# Reading the interface between a minibinder and a YcxB family protein

The surface this binder covers runs from a largely nonpolar helical face, across exposed loops, to the strands of a YcxB family protein from Thalassomonas. The 76-residue minibinder lays its first helix along that face and its C-terminal loop against the strands. All structures and binding effects described here are predicted, not measured.

Target sequence: MTEPFSYSTTFKLDKSHFNECYQESVVPDYSLRAYSKAILLVLMGLGLSMFTEIDQYAAWFLIGLGLVEALSVKYQRPWWLARQMLSRGANSQVTLTIDEQGIKSKSAYVDALINWQDISAVQDTEQGLLVIHKGDRNYISNRCLSDEAAAYIHSRGDGKTPAGPA

Starting binder: MKLSLKEIVKLIIIVFVLERILLFIYDYYAPKRYSKNEEKFPEEQKILEIVEKFMKLLGVKPPYASPYGFGRYRRN

Backbone model:
Amino acid sequence: MTEPFSYSTTFKLDKSHFNECYQESVVPDYSLRAYSKAILLVLMGLGLSMFTEIDQYAAWFLIGLGLVEALSVKYQRPWWLARQMLSRGANSQVTLTIDEQGIKSKSAYVDALINWQDISAVQDTEQGLLVIHKGDRNYISNRCLSDEAAAYIHSRGDGKTPAGPA
Amino acid sequence: MKLSLKEIVKLIIIVFVLERILLFIYDYYAPKRYSKNEEKFPEEQKILEIVEKFMKLLGVKPPYASPYGFGRYRRN
């Protein structure tokens, strides 16, 4: 009489997947506030060079770090993508299983289960779902989900509203 | 007297470099954070726990969601 739900899919942790995750979970900041650390380092290095007798190499190094920080802000997405592609799990395949127990992720480097009772919210994004577990956000791409699987996650994780205000 | 200007500059450089290194180590071992197979790789889990504690102490949080399709490492 009972038909328990079960869905299984596989996705690859490639650059496109990491890029989707970043796009849907991060609002990048390119304002002067984001550059404040870089500005401070450059001004400190310039000030030390012009108004103190400190070693000029130390002053130049601070200016250099300020420039590195500015580049990190400008290129924050490519830098994050590079770090992910250098990680141990990059280009591995992950098997995602969604059933009555919860959401399972299994690969050579990941073997984890999140119980439905530990999920606090499920948010829709343009390219996938954000599953909120104990304050942490987890991205699942729509490319590997059927409409039925996505609806099941919403019904078990957040209930009535398929798109949270987020 | 307690900290010269040169010592302050060195400390700033060390903290900047340390922050970058911690973030890189965190991202490198992030897949193991989500694994229940801790018995096989206990050293990597200890490293990740230590790095997480220092990142939390320094106020460095990853602003992004987990790309592994699944929640964070459970310790409780």

Each mutant is made from and compared with the reference, the best design so far. Residues belong to the binder unless identified as the target's.

## The first helix and the loops beyond it

Should Pro31Val with Ser66Phe be avoided? Yes, predicted binding drops. In the reference, Pro31 rests on target Gly89 and Tyr109, while Ser66 pairs its backbone with target Arg137 and Tyr139. The mutant cannot be placed reliably, so its contacts offer no explanation.

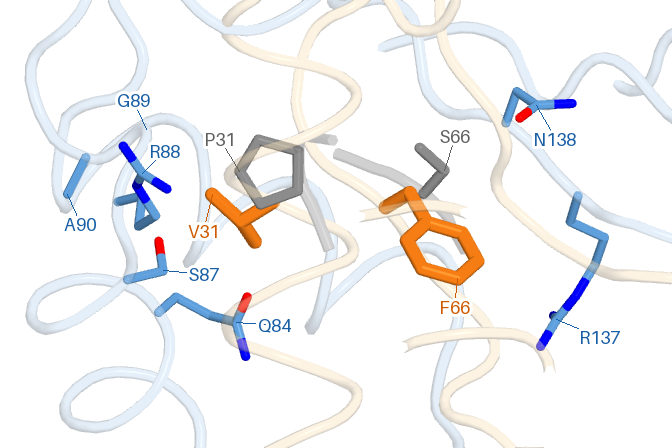
Ser66Phe and Pro31Val overlaid on the reference pose, with old side chains gray, new ones orange, and target residues including Gly89 and Arg137 blue. Here and below, any dashes link polar atoms that lie close in one sampled model; the description keeps to bonds found in a majority of the models.

Does Phe24Asn with Glu44Asp improve recognition of the target? No, modelled recognition worsens greatly. Phe24 grazes target Arg83 and Leu86, and Glu44 forms a salt bridge with target Arg88. Losing a nonpolar ring or shortening the acid could matter, but the mutant's position is uncertain.

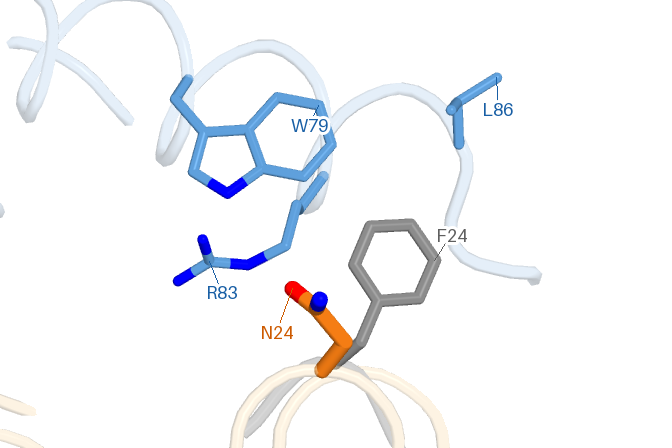
Phe24Asn beside target Trp79, Arg83 and Leu86.

Might Asp27Lys, Lys36Glu and Pro67Thr make this a weaker binder? Yes, a much weaker one is predicted. Asp27 pairs with target Arg83, Lys36 bonds backbone to backbone with target Asp111, and Pro67 sits on target Phe18 and Cys21. The charge reversals may bring like charges together, though no dependable structure confirms this.

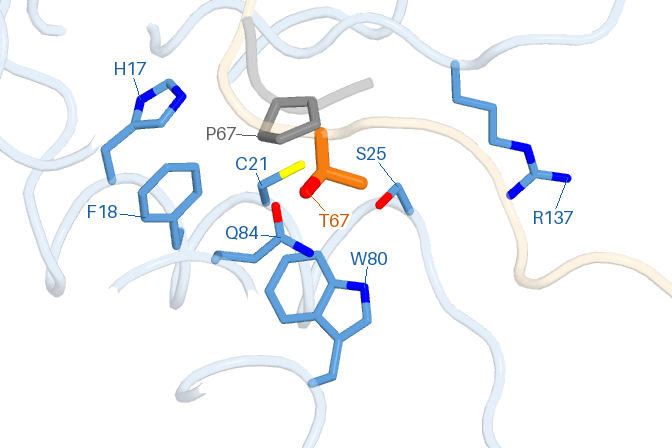
Pro67Thr near target His17, Phe18 and Cys21.

## Around target Arg88 and Tyr109

Should Lys32Tyr be avoided? No, it boosts predicted binding, and this mutant becomes the reference. Lys32 only brushes target Tyr109, whereas Tyr32 lies against target Arg88 and Tyr109 and hydrogen-bonds to the arginine. A neutral aromatic ring probably suits these neighbors better than a flexible positive chain. Phe41 also gains contact with target Tyr109, while Pro31 eases away from it and Glu44 loses its salt bridge.

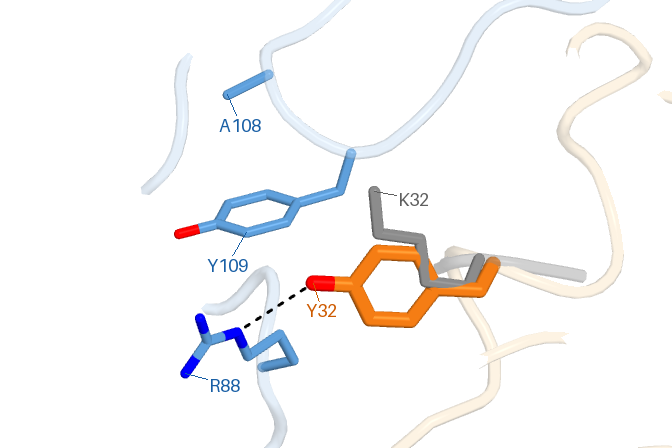
Lys32Tyr with target Arg88, Ala108 and Tyr109.

Do Asp27Ser, Phe41Ile and Phe70Gln improve recognition? No, computed recognition worsens. Ser27 replaces the salt bridge to target Arg83 with a hydrogen bond and loses the bond to target Gln84. Ile41 leaves target Tyr109, while Gln70 adds a hydrogen bond to target Ser105. The losses plausibly outweigh that gain and the return of Glu44's salt bridge.

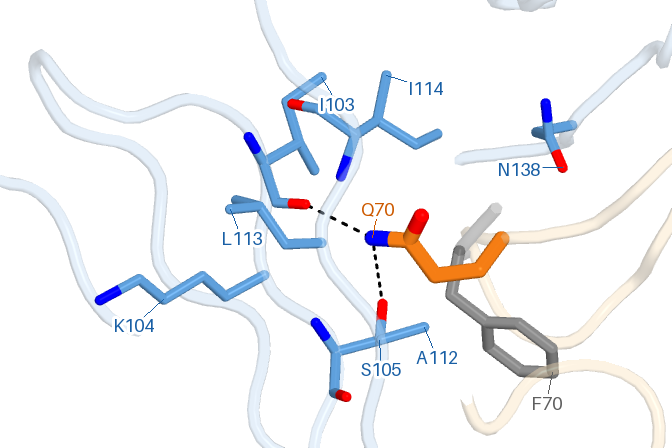
Phe70Gln among target Ser105, Ala112 and Ile114.

Would Pro31Ala alone make this a weaker binder? Yes, far weaker in the prediction. Pro31 only skims target Gly89, Tyr109 and Val110, and the mutant has no trustworthy placement. Such light contacts do not explain the drop; proline's effect on backbone shape may matter in this particular sequence.

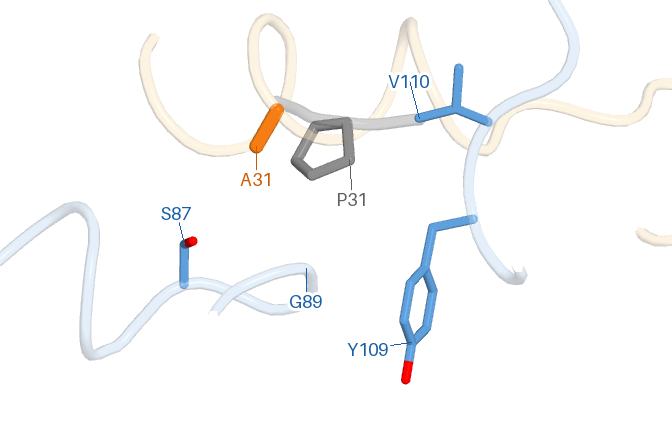
Pro31Ala overlaid on the reference pose near target Gly89, Tyr109 and Val110.

Should Ile12Val with Phe41Tyr be avoided? Not necessarily; the pair is predicted to be neutral, and the reference stays. The shorter Val12 loses contact with target Met44. Tyr41 keeps its ring on target Tyr109 and adds a hydrogen bond to the backbone of target Ala108, so loss and gain may cancel.

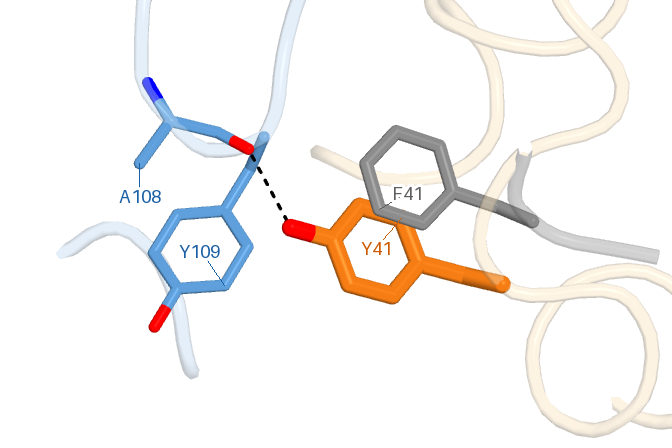
Phe41Tyr beside target Ala108 and Tyr109.

Does Pro31Ala with Ser35Asn improve recognition? No, predicted recognition falls sharply. Ser35 lightly touches target Tyr109 and Asp111, but the mutant's contacts cannot be assigned with confidence. Pro31Ala alone already causes a large drop from this reference, and Asn35 does not rescue it.

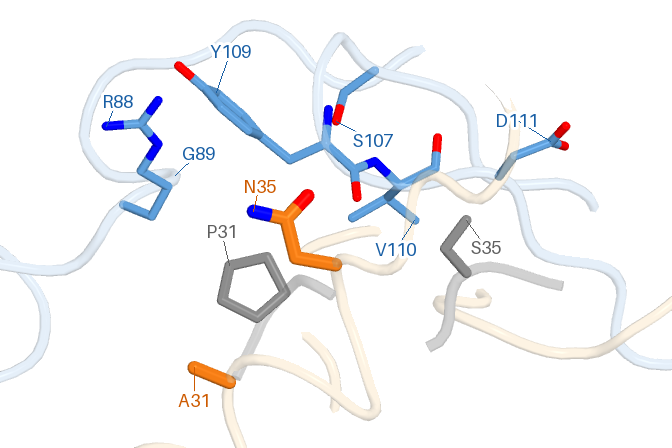
Ser35Asn and Pro31Ala overlaid on the reference pose near target Gly89, Tyr109 and Asp111.

## Helix aromatics and the C-terminal loop

Might Phe16His, Tyr28Trp and Ser66Trp weaken the binder? Yes, weaker binding is expected. Phe16 spreads across target Lys37, Leu41, Leu65, Val68 and Glu69, of which His16 keeps only Leu65. Trp28 loses the backbone bond to target Arg88. Trp66 reaches target Leu13, Phe18 and Ser87 but gives up backbone pairing with target Arg137 and Tyr139, suggesting that its bulk displaces the loop.

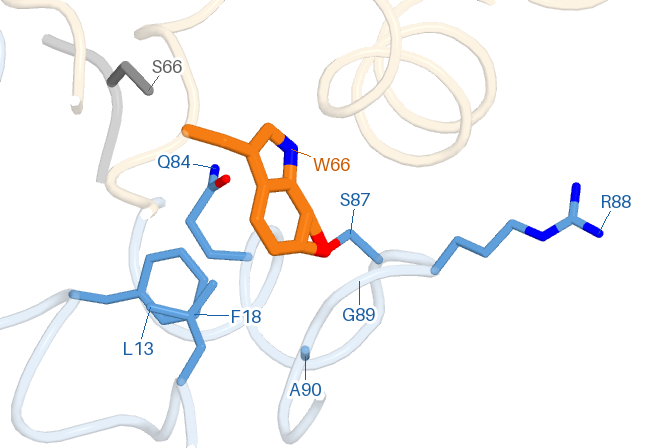
Ser66Trp among target Leu13, Phe18 and Ser87.

Should the combination of Tyr28Phe, Tyr32Arg and Tyr64Phe be avoided? Yes, computed binding drops. Phe28 preserves the contacts with target Ser87 and Arg88, and position 64 remains peripheral. Arg32 is the likeliest cause, since it replaces a hydrogen bond and packing against target Arg88 with a nearby like charge.

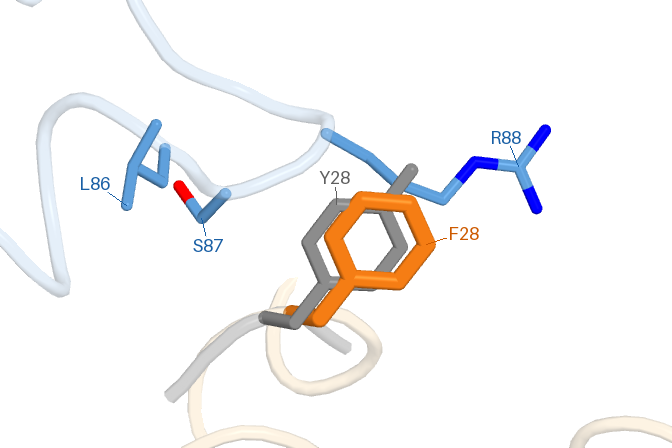
Tyr28Phe against target Leu86, Ser87 and Arg88.

Do Tyr73Phe and Arg74Lys confer improved recognition? No; modelled recognition is essentially unaffected, and neither swap is kept. These positions make no lasting target contact before or after, which fits the result.

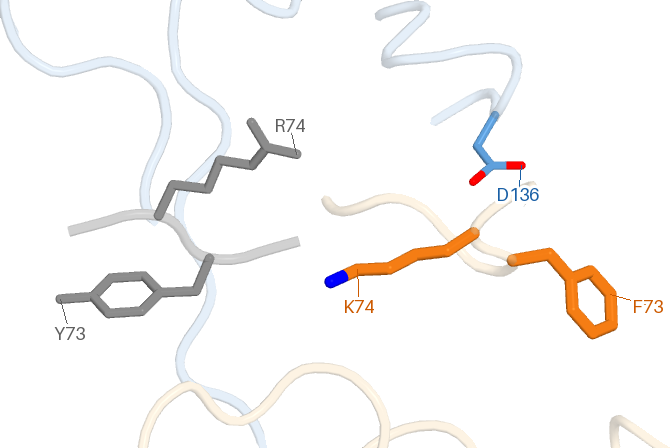
Tyr73Phe and Arg74Lys near target Asp136, with the old binder overlaid on the new pose.

Could Ser35Asn with Phe70Ala make this a weaker binder? Not weaker; it is predicted to be stronger, and both swaps enter the reference. Where Ser35 makes only glancing contact, Asn35 hydrogen-bonds to the backbone of target Tyr109 and Asp111 and rests on target Val110. Ala70 gives up most of the ring's packing on target Ser105, Val110 and Ala112, while Arg74 gains a salt bridge to target Asp136. Asparagine's longer reach may help, as may a less crowded loop, but the effects are not separated.

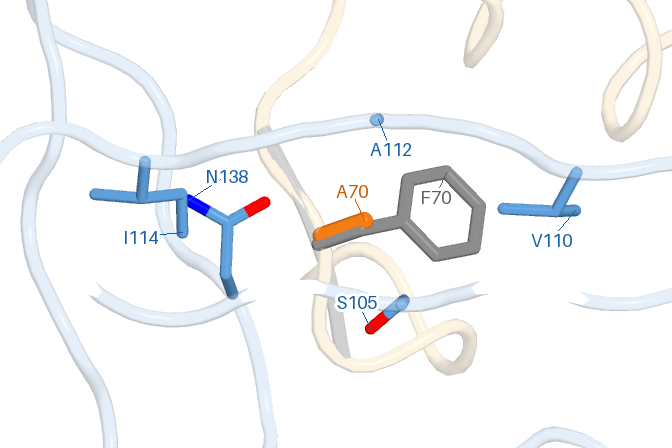
Phe70Ala beside target Ser105, Val110 and Ala112.

Should Pro31Ala, Arg33Gly and Pro63Asp together be avoided? No, they boost predicted binding and join the reference. Their own contacts do not explain why: position 31 still skims the target, 33 stays clear, and 63 keeps its backbone bond to target Arg137. Elsewhere, Leu23 settles on target Arg83, while Arg20 loses a hydrogen bond to target Ser72 and nears target Lys37. Given its earlier cost, Ala31 seems to depend on the surrounding sequence.

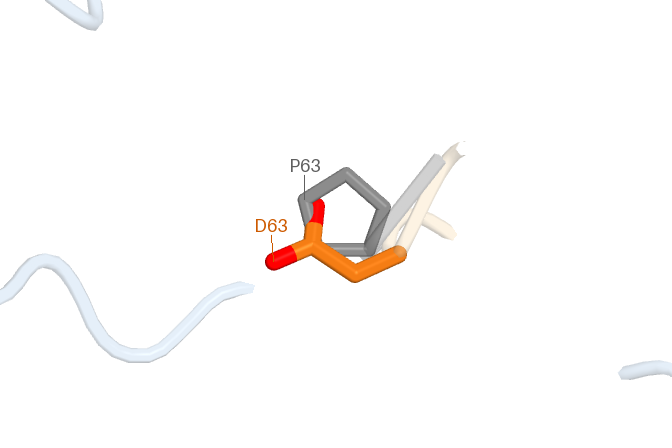
Pro63Asp, with no target residue close enough to be drawn.

## Around target Lys37 and Glu69

Does Phe16Glu with Ala70Thr improve recognition? No; predicted recognition is about the same, so the reference stands. Glu16 forms a salt bridge with target Lys37, but loses the ring's contact with target Leu65 and sits near the negative target Glu69. Thr70 shifts its packing from target Ser105 and Ala112 to target Ile103 and Ile114 and adds hydrogen bonding, while Arg74 loses its salt bridge. These exchanges may balance.

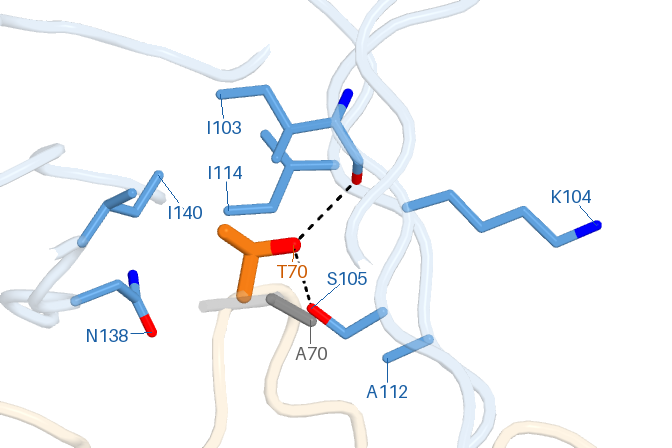
Ala70Thr among target Ile103, Ser105 and Ile114.

Might Arg20His with Ala31Pro make the binder weaker? Yes, it is modelled as weaker. His20 offers target Glu69 a hydrogen bond in place of a salt bridge, as suits a shorter, mostly uncharged side chain. Pro31 presses more closely on target Tyr109, but Asn35 and Phe41 lose their hold on that residue. Either swap could be responsible.

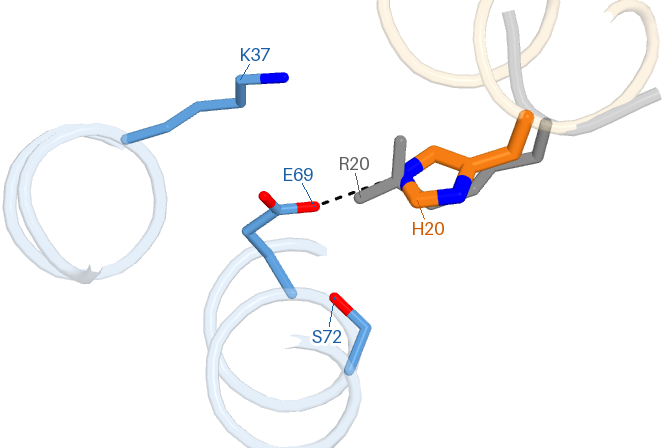
Arg20His near target Lys37, Glu69 and Ser72.

Should Val17Ile, Arg20His and Pro42Lys together be avoided? Yes, expected binding drops steeply. His20 scarcely reaches target Glu69, so the salt bridge is lost again. Positions 17 and 42 have no stable target contact in either design, yet Tyr32 disengages from target Arg88 and Tyr109, which suggests an indirect change in the binder's shape or seating.

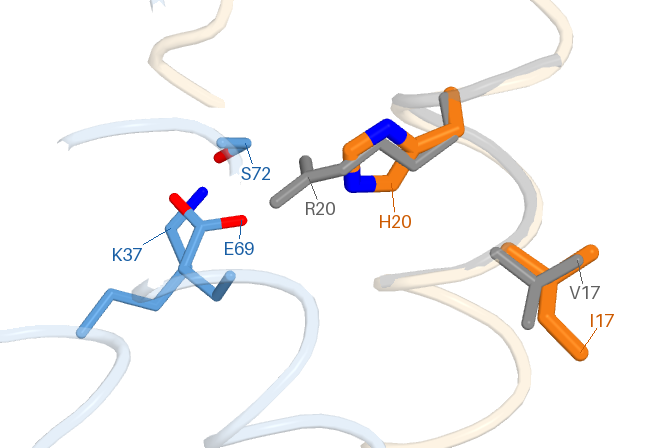
Arg20His and Val17Ile with target Lys37, Glu69 and Ser72.

## Target Tyr109 and the helix bearing Arg83

Does Phe41Tyr with Leu57Lys improve recognition? No, computed recognition is far worse. Tyr41 loses contact with target Tyr109, and Tyr34 lets go of target Val110 and Asp111. Position 57 makes no steady target contact either way. Because Phe41Tyr appears earlier in a neutral pair, suspicion falls on Lys57, whose charge may unsettle the binder's own fold.

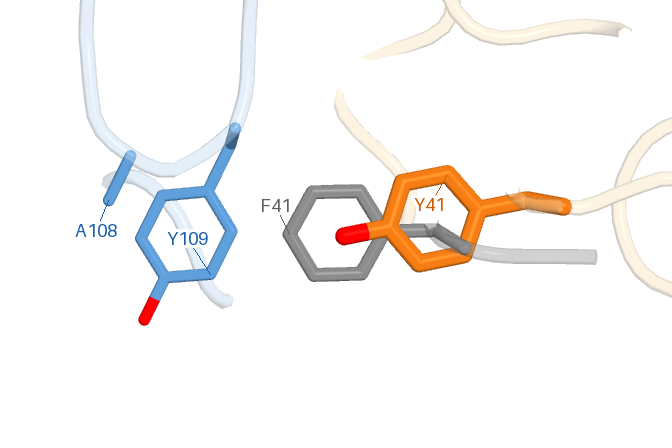
Phe41Tyr near target Ala108 and Tyr109.

Would Asp27Leu with Tyr64Glu make this a weaker binder? Yes, much weaker by prediction. Leucine cannot reproduce Asp27's salt bridge to target Arg83 or its hydrogen bond to target Gln84, and glutamate lacks the ring that Tyr64 sets against target Trp80. Either loss is a plausible cause, though the mutant yields no reliable bound structure.

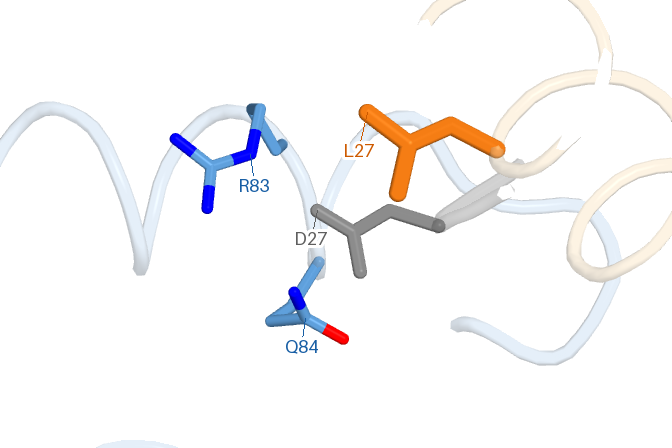
Asp27Leu overlaid on the reference pose beside target Arg83 and Gln84.

## The whole interface

The best design carries Pro31Ala, Lys32Tyr, Arg33Gly, Ser35Asn, Pro63Asp and Phe70Ala. It is predicted to bind far better than the starting binder, and its interface is modelled with confidence.

Final binder: MKLSLKEIVKLIIIVFVLERILLFIYDYYAAYGYNKNEEKFPEEQKILEIVEKFMKLLGVKPDYASPYGAGRYRRN

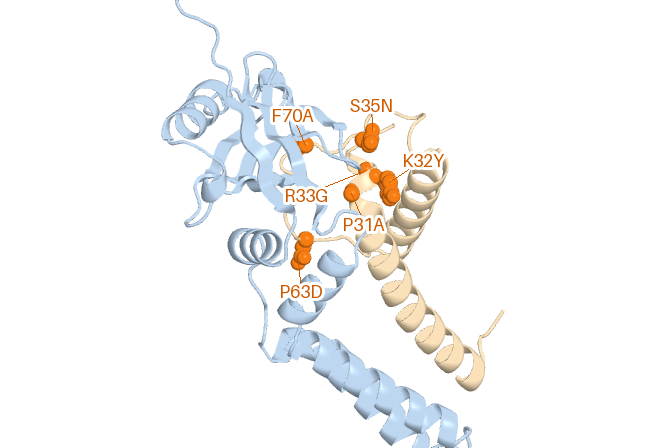
The final complex, with the target pale blue, the binder pale orange and side chains that differ from the start as orange spheres.

The predictions favor a first helix with nonpolar side chains at 5, 9, 12 and 13, covering target Met44, Leu48, Ile54 and Leu62. Matching charges follow: Glu19 for target Lys37, Arg20 for target Glu69 and Asp27 for target Arg83. Around target Arg88 and Tyr109, they favor aromatic rings at 28, 32 and 41 and an amide at 35, with Tyr32 the only gain shown by a single swap.

Along the target's strands, the favored loop relies on backbone hydrogen bonds, a small Ser66, and packing by Tyr64, Pro67 and Tyr68. Position 70 needs no large ring, and 73 and 74 tolerate conservative swaps.

The predictions disfavor mutants that remove the charge at 20 or 27, add bulk at 66, or put a positive charge at 32 or 57, although most of this evidence comes from combined swaps. Position 31 is best judged with the rest of the sequence, since alanine there is very costly in one setting and belongs to the best design in another.